Interviewer: What is the target, and where does the binder sit?

Designer: It is a CheW-like domain-containing protein from Alphaproteobacteria, possibly one domain of a larger chain. The site spans several strands, with adjoining loops and helical segments, and mixes hydrophobic and charged side chains.

Interviewer: The target sequence is: MASLQIIIFDVCGTACALHRSAVREFLPLPRLWRPPAMPRPVAGFFNLGGDAVPVLRLDVLFGLQKAEDAPEADLYRHLILIGAGGSAGPSALLVDRVLDVATVNAAQLSDVKQAETLNGCVEAEVTWGDRLVHLLSAERILLREEQQALAELGRQAQSRLDEWAVSA

The starting design, a minibinder of 74 residues, is: MLTEEQIELLAAIAKYLGPEDEERFRKFFLKNNTQYNPEEFKSLDEEGRKRLVDLLKELIELHEKLQELEEEDQ

Modelled complex:
Amino acid sequence: MASLQIIIFDVCGTACALHRSAVREFLPLPRLWRPPAMPRPVAGFFNLGGDAVPVLRLDVLFGLQKAEDAPEADLYRHLILIGAGGSAGPSALLVDRVLDVATVNAAQLSDVKQAETLNGCVEAEVTWGDRLVHLLSAERILLREEQQALAELGRQAQSRLDEWAVSA
Amino acid sequence: MLTEEQIELLAAIAKYLGPEDEERFRKFFLKNNTQYNPEEFKSLDEEGRKRLVDLLKELIELHEKLQELEEEDQ
């Protein structure tokens, strides 16, 4: 029986998931550095062990973002750290809440009805209990043209972190 | 080793934790070498602080599940 492990999480009331193999860690939202002129989906960068890690707002990427939230609302949100250590290093997805780490079997998966659902990032639908959960592709999230812009901003952010570490 | 900010944050959270949870939080923060702002936690009202701690407990439980699954794959 084929089974898979997924991370289930919430983005503006929409239930989403990622393959466990794509997820490196869960973090509470740390202090972010926000360079000027960031693409709208980028919340900023944070220092993880000396590396500047970009934070992507999934609600913005999926067109789910509400009107302006209170600033302290971000303190209660979670990061999902993704990336298998490719040339760009890890990225973090800003989500409302991580819900579960679950094992499902292939019979619970079904095809995506509309290819453009959640900006084309859904690879399958998962029936989890009585809910339908969008199984996302980490690769599709990262492959958008934002991926190139994030790499350029990440290099700028890393340069600033290196300058402050030396001058401190 | 924990940073000074992590130590200050854990001290501020400690009054909302039982003894078993203090060690779980410390272990989690030791693994996650990133910067948090203890002043943001302290600026919340009492209800907000309790809510943040509860959400952190849930996240740490999920972190522990993630680690268990990684160990089983070995």

How are edits judged?

Designer: Every structure and binding outcome here is computed, not measured. Each candidate is built on and compared with the baseline, the best design so far. Its edits carry forward only if it becomes the new baseline.

Interviewer: What happens with L44H in a loop, plus H63K and L69Q in helix 4?

Designer: Predicted affinity is much lower. H44 only grazes target L75, where leucine rested, and Q69 trades target R20 for V101. K63 turns a hydrogen bond with target E25 into a salt bridge. Making two interface leucines polar may cost more than that charge pair returns.

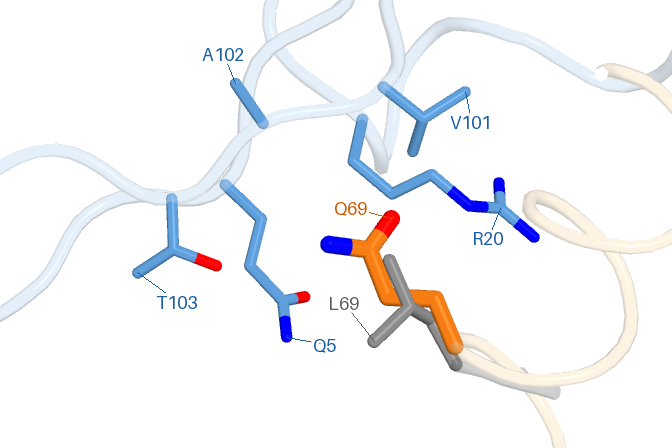
L69Q is shown near target Q5, R20 and V101, with the old side chain gray, the new one orange and target residues blue. Each close-up shows one of several predicted models, with close polar atoms joined by dashes; a bond that most other predictions lack is treated as absent in the text.

Interviewer: How about N37D in a loop, with E58D and E68A in helix 4?

Designer: They are expected to reduce affinity. D37 gains a salt bridge to target R31, D58 keeps one to target R97, and position 68 has no steady contact either way. However, binder L59, L62 and L69 each lose a contact, which may outweigh the gain.

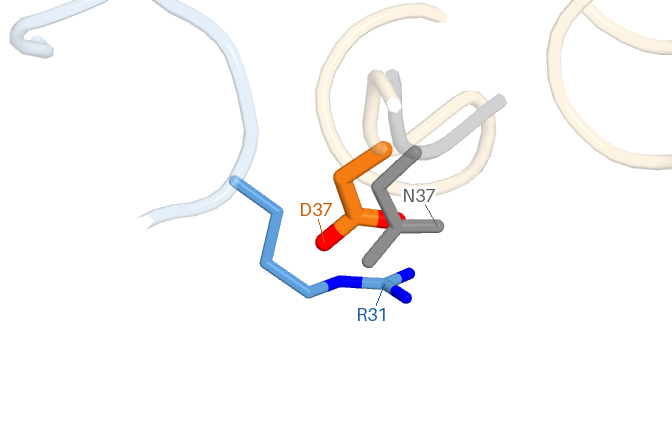
N37D is shown beside target R31.

Interviewer: And E5A in helix 1, with E58N and L59M?

Designer: This candidate is predicted to be damaging. Removing the two glutamates removes salt bridges to target R31 and R97. M59 stays in the patch around target F26 but misses V98. Either lost charge pairing or a poorer hydrophobic fit could contribute.

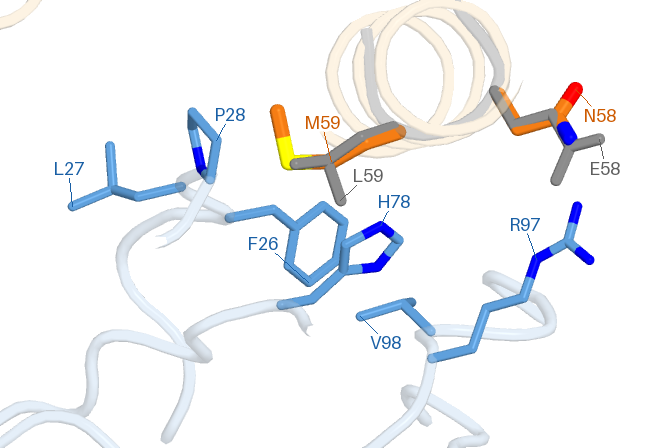
L59M and E58N appear with target F26, H78, R97 and V98.

Interviewer: What do the loop edits T34F and N37W do alongside G48L in helix 4?

Designer: Predicted affinity is lower. Threonine touched target F46 and hydrogen-bonded to the target's N47 backbone, whereas F34, lacking a hydroxyl, lies against target P28. W37 adds target P30, and L48 keeps the backbone bond to target Y76. The added bulk may fit poorly.

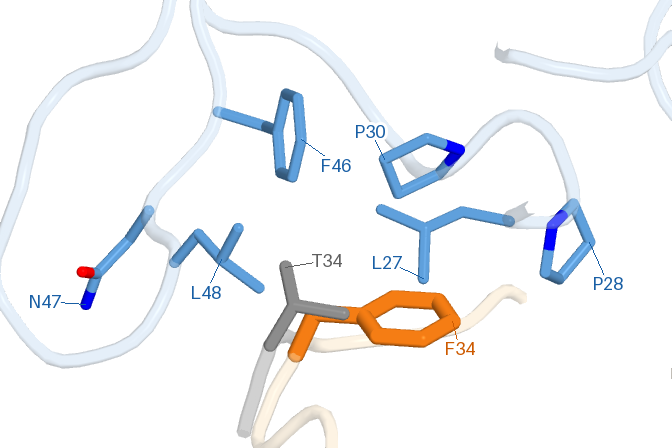
T34F is drawn with target P28, F46 and N47.

Interviewer: Suppose the edits are Y36K in that loop, E40V in helix 3 and L69F.

Designer: They are expected to reduce affinity sharply. The tyrosine covered target P28, L29 and P30, while K36 merely brushes target R31. V40 still meets target L75, and F69 exchanges target R20 for V101. Aromatic rings stack well on prolines, so losing this one plausibly hurts.

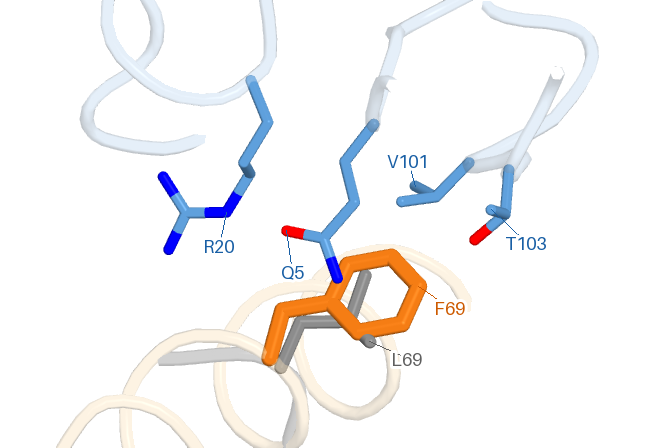
L69F appears near target Q5, R20 and V101.

Interviewer: What about T34S and N37T, with D73E near the binder's C-terminus?

Designer: The combination is predicted to be highly damaging. E73 preserves the salt bridge to target R20, but the two loop positions let go of target F46, N47 and R31. Binder F28 and N32 also lose their packing, suggesting that the disturbance spreads into helix 2.

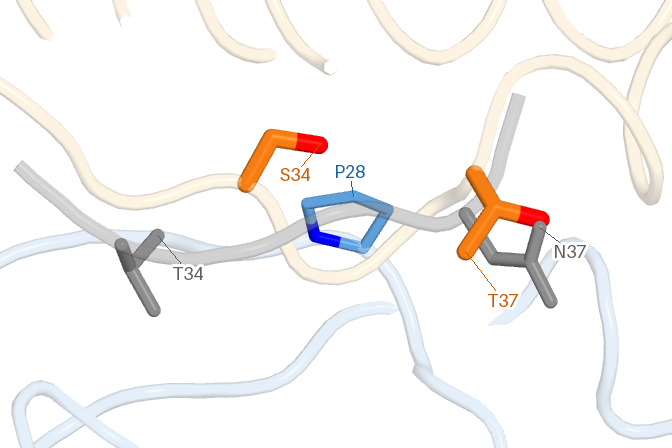
T34S and N37T are shown near target P28, with the old binder laid onto the new pose.

Interviewer: How do R51K, L59I and L62E fare, all in helix 4?

Designer: Predicted affinity is far lower. K51 retains target Y76, while I59 loses target V98. E62 puts a carboxylate against the target's hydrophobic F26, V98 and V101, close to its acidic D100. Partly burying a charge beside a like charge is a likely penalty.

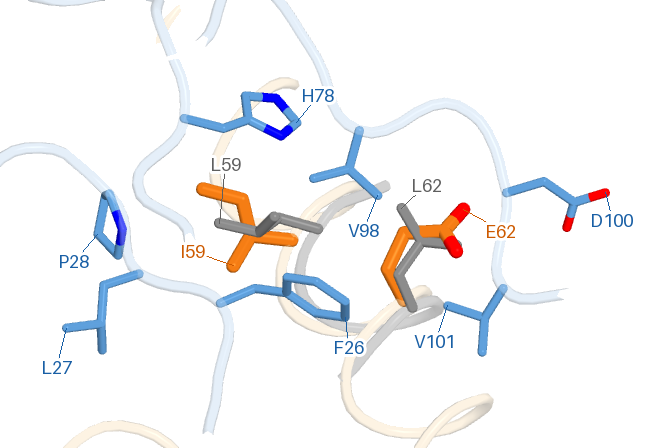
L62E and L59I are drawn with target F26, V98, D100 and V101.

Interviewer: And E40R with L55F in helix 4?

Designer: That pair is expected to reduce affinity. R40 gains a salt bridge to target D74, and F55 leaves target R97 for R77 and H78. Meanwhile, binder N33 and T34 lose hydrogen bonds. The larger side chains may shift how the binder sits.

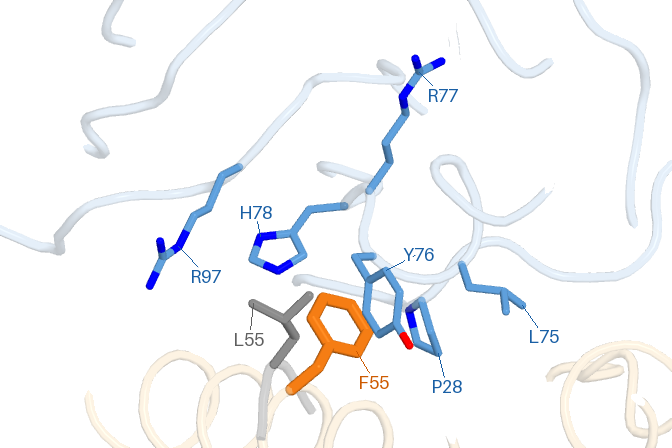
L55F appears among target Y76, R77, H78 and R97.

Interviewer: What comes of G48A and D73N?

Designer: They are predicted to be damaging. A48 loses glycine's backbone hydrogen bond to target Y76. Neutral N73 bonds to target Q5 instead of pairing with target R20. Binder E70 takes over that salt bridge, apparently without making up for the losses.

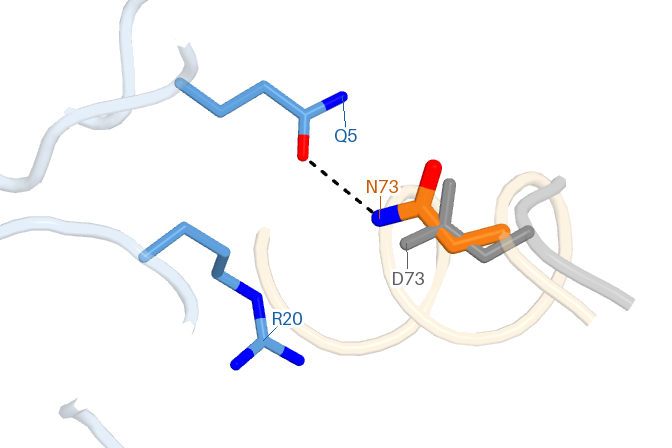
D73N is shown with target Q5 and R20.

Interviewer: How about N32T in helix 2 and L52Y in helix 4?

Designer: Predicted affinity is higher, and both edits enter the baseline. T32 keeps target L27 and adds E25, while Y52 spans target L75 and Y76, where leucine reached only Y76. Broader packing may explain the gain, even though binder F28 loses target L27. Neither edit can be credited alone.

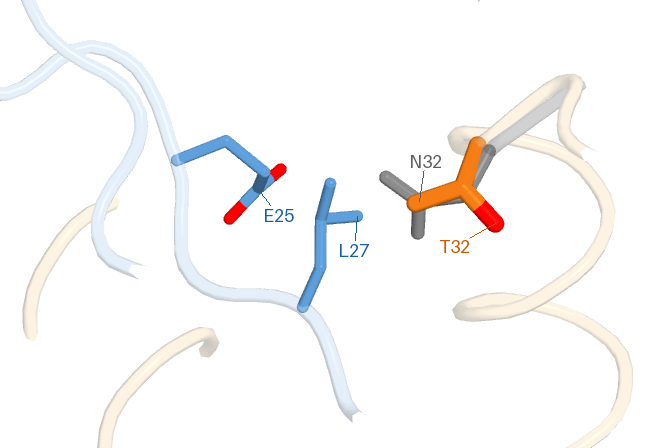
N32T is drawn beside target E25 and L27.

Interviewer: From there, what do E5Q, N33Y and Y36V do?

Designer: They are expected to reduce affinity. Q5 drops the salt bridge to target R31, and in the loop Y33 loses the backbone bond to target G49. V36 scarcely reaches target P28, whereas tyrosine covered both P28 and P30. The loop seems less well seated.

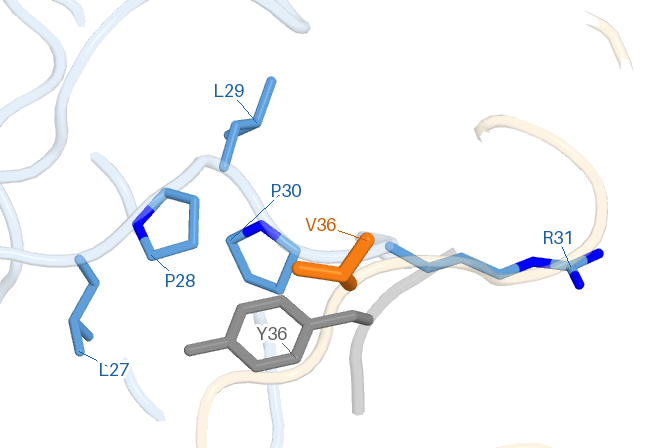
Y36V appears alongside target P28, L29 and P30.

Interviewer: Consider L44W, G48F and L56Y.

Designer: Predicted affinity is much lower. W44 keeps target L75 but loses Y76. F48 exchanges the backbone bond to target Y76 for contact with E72 and L75, and Y56 stays on target P28. Two large rings around target L75 may crowd that part of the site.

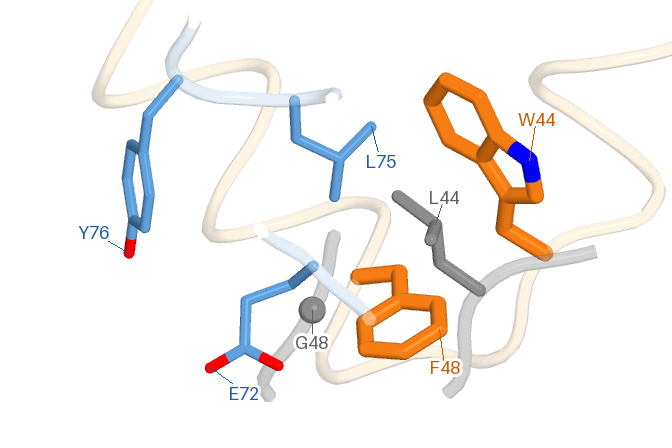
L44W and G48F are shown with target E72, L75 and Y76.

Interviewer: What about L44A, G48D and R51Y?

Designer: This set is predicted to be damaging. A44 no longer reaches target L75 or Y76, and D48 loses the backbone bond to the latter. Y51 still touches target Y76 but cannot replace arginine's salt bridge to target E72. Shedding arginine's repulsion with target R97 apparently does not compensate.

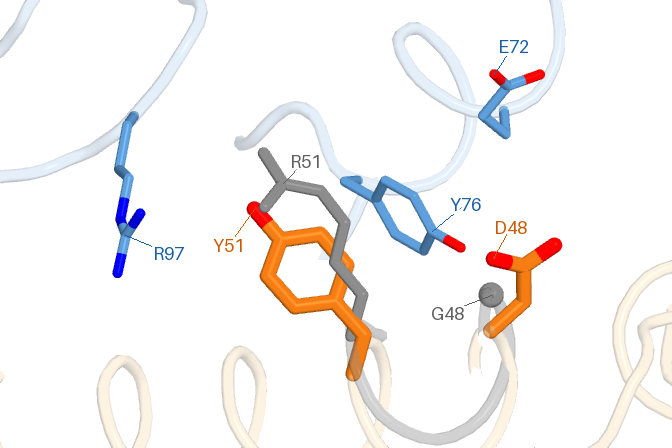
R51Y and G48D appear with target E72, Y76 and R97.

Interviewer: And Y36F, N37D and L69V?

Designer: Here predicted affinity is lower. D37 gains a salt bridge to target R31 and V69 adds target V101, but F36 loses target P30. Binder T34 and D73 also give up contacts. These mixed changes point to no single cause.

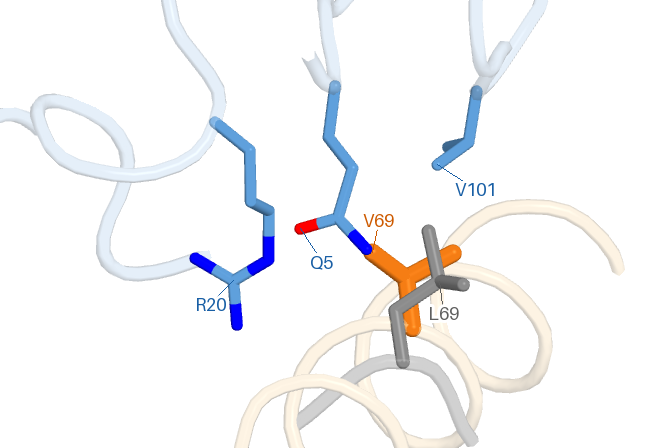
L69V is drawn near target Q5, R20 and V101.

Interviewer: What happens with F28V in helix 2, Y36V, and E70Q in helix 4?

Designer: The candidate is expected to reduce affinity. Both aromatic rings lay against target P28, and neither valine maintains that packing. Q70 gains hydrogen bonds to the target backbone at V23 and R24, which probably cannot offset the uncovered hydrophobic surface.

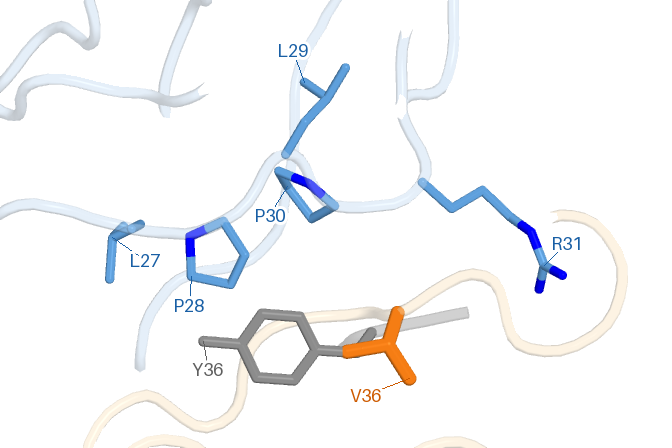
Y36V is shown near target P28, P30 and R31.

Interviewer: How do F28Y, L55V and L62V fare?

Designer: Together they are expected to enhance affinity, so all three join the baseline. Y28 keeps target P28 and adds a hydrogen bond to the target's F26 backbone. V55 trades target R97 for packing and a backbone bond with H78, while V62 retains leucine's partners. The new bonds may outweigh binder E5 losing target R31 and binder T34 losing target F46 and N47.

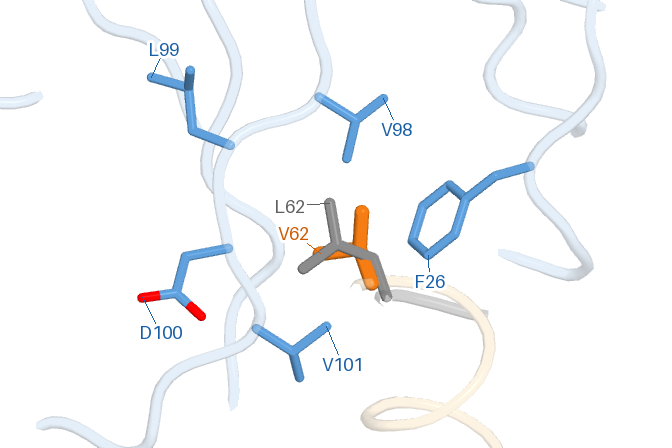
L62V appears with target F26, V98 and D100.

Interviewer: What about Q35D in the loop, with H63Q?

Designer: Predicted affinity is lower. Position 35 switches its hydrogen bond from the target's N47 backbone to that of R31. Position 63 switches from target E25 to the F26 backbone. Binder E5 replaces E39 in pairing with target R31. These exchanges do not clearly explain the result.

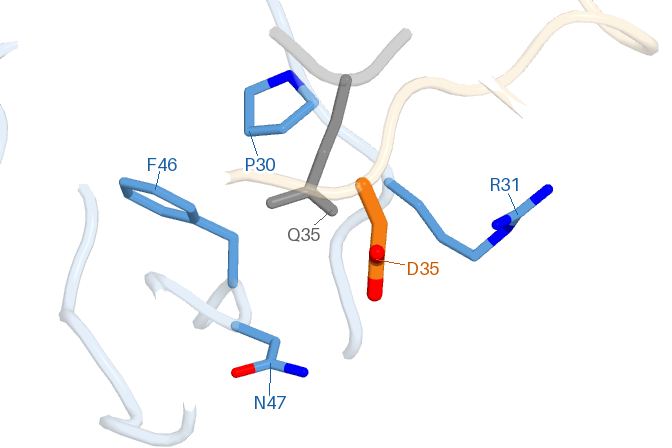
Q35D is drawn with target R31, F46 and N47.

Interviewer: And L59V with E70D?

Designer: They are predicted to be tolerated, with about the same affinity, so the baseline stays. The smaller V59 keeps target F26, L27 and H78 but loses P28 and V98. D70 takes over the salt bridge to target R20 from binder D73. New contacts elsewhere on helix 4 may balance the losses.

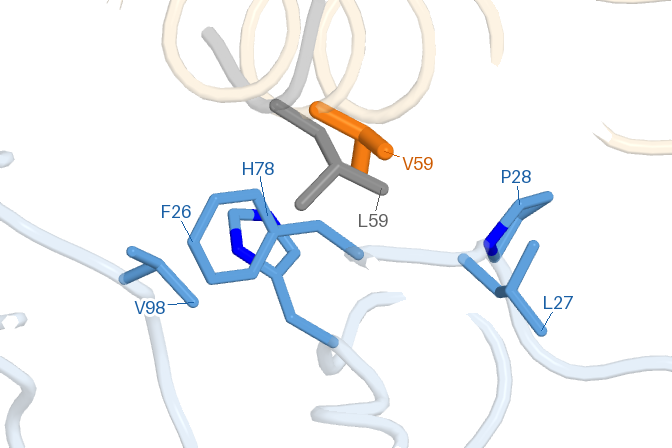
L59V is shown among target F26, L27, P28, H78 and V98.

Interviewer: Which design is best overall?

Designer: The one carrying F28Y, N32T, L52Y, L55V and L62V. Its predicted affinity is far higher than the starting design's, and its interface is modelled with confidence. Its sequence is: MLTEEQIELLAAIAKYLGPEDEERFRKYFLKTNTQYNPEEFKSLDEEGRKRYVDVLKELIEVHEKLQELEEEDQ

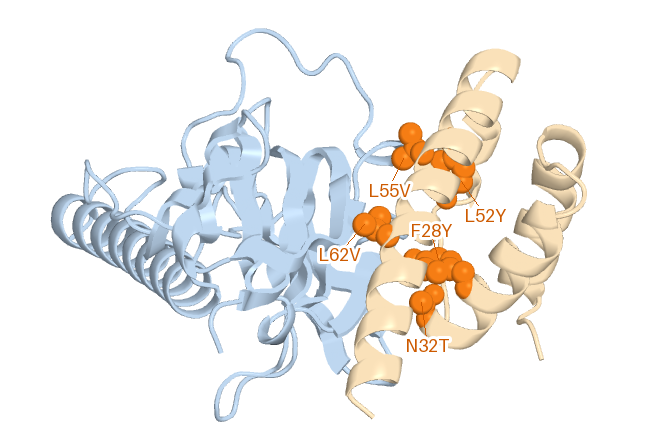
The final complex shows the target in pale blue and the binder in pale orange, with side chains that differ from the start as orange spheres.

Interviewer: So what does this target want from a binder?

Designer: Because the edits come in groups, preferences at single positions are inferences. The predictions favor a hydrophobic face on helix 4, with compact aliphatic residues at 55, 59 and 62 against target F26, H78 and V98, leucine at 69, and tyrosine at 52 across target L75 and Y76. Around that face, binder R51, E58, K65 and D73 complement target E72, R97, D100 and R20, respectively.

Elsewhere, they favor tyrosine at binder position 28, covering target P28 while bonding to the nearby backbone, along with threonine at 32 and leucine at 44. Binder G48 and Y36 seem worth keeping, since every candidate replacing either has lower predicted affinity, although Y36 has no steady contact in the final model. The predictions disfavor an acid at 62 beside target D100, large rings at both 44 and 48, and trading hydrophobic packing for an extra polar contact.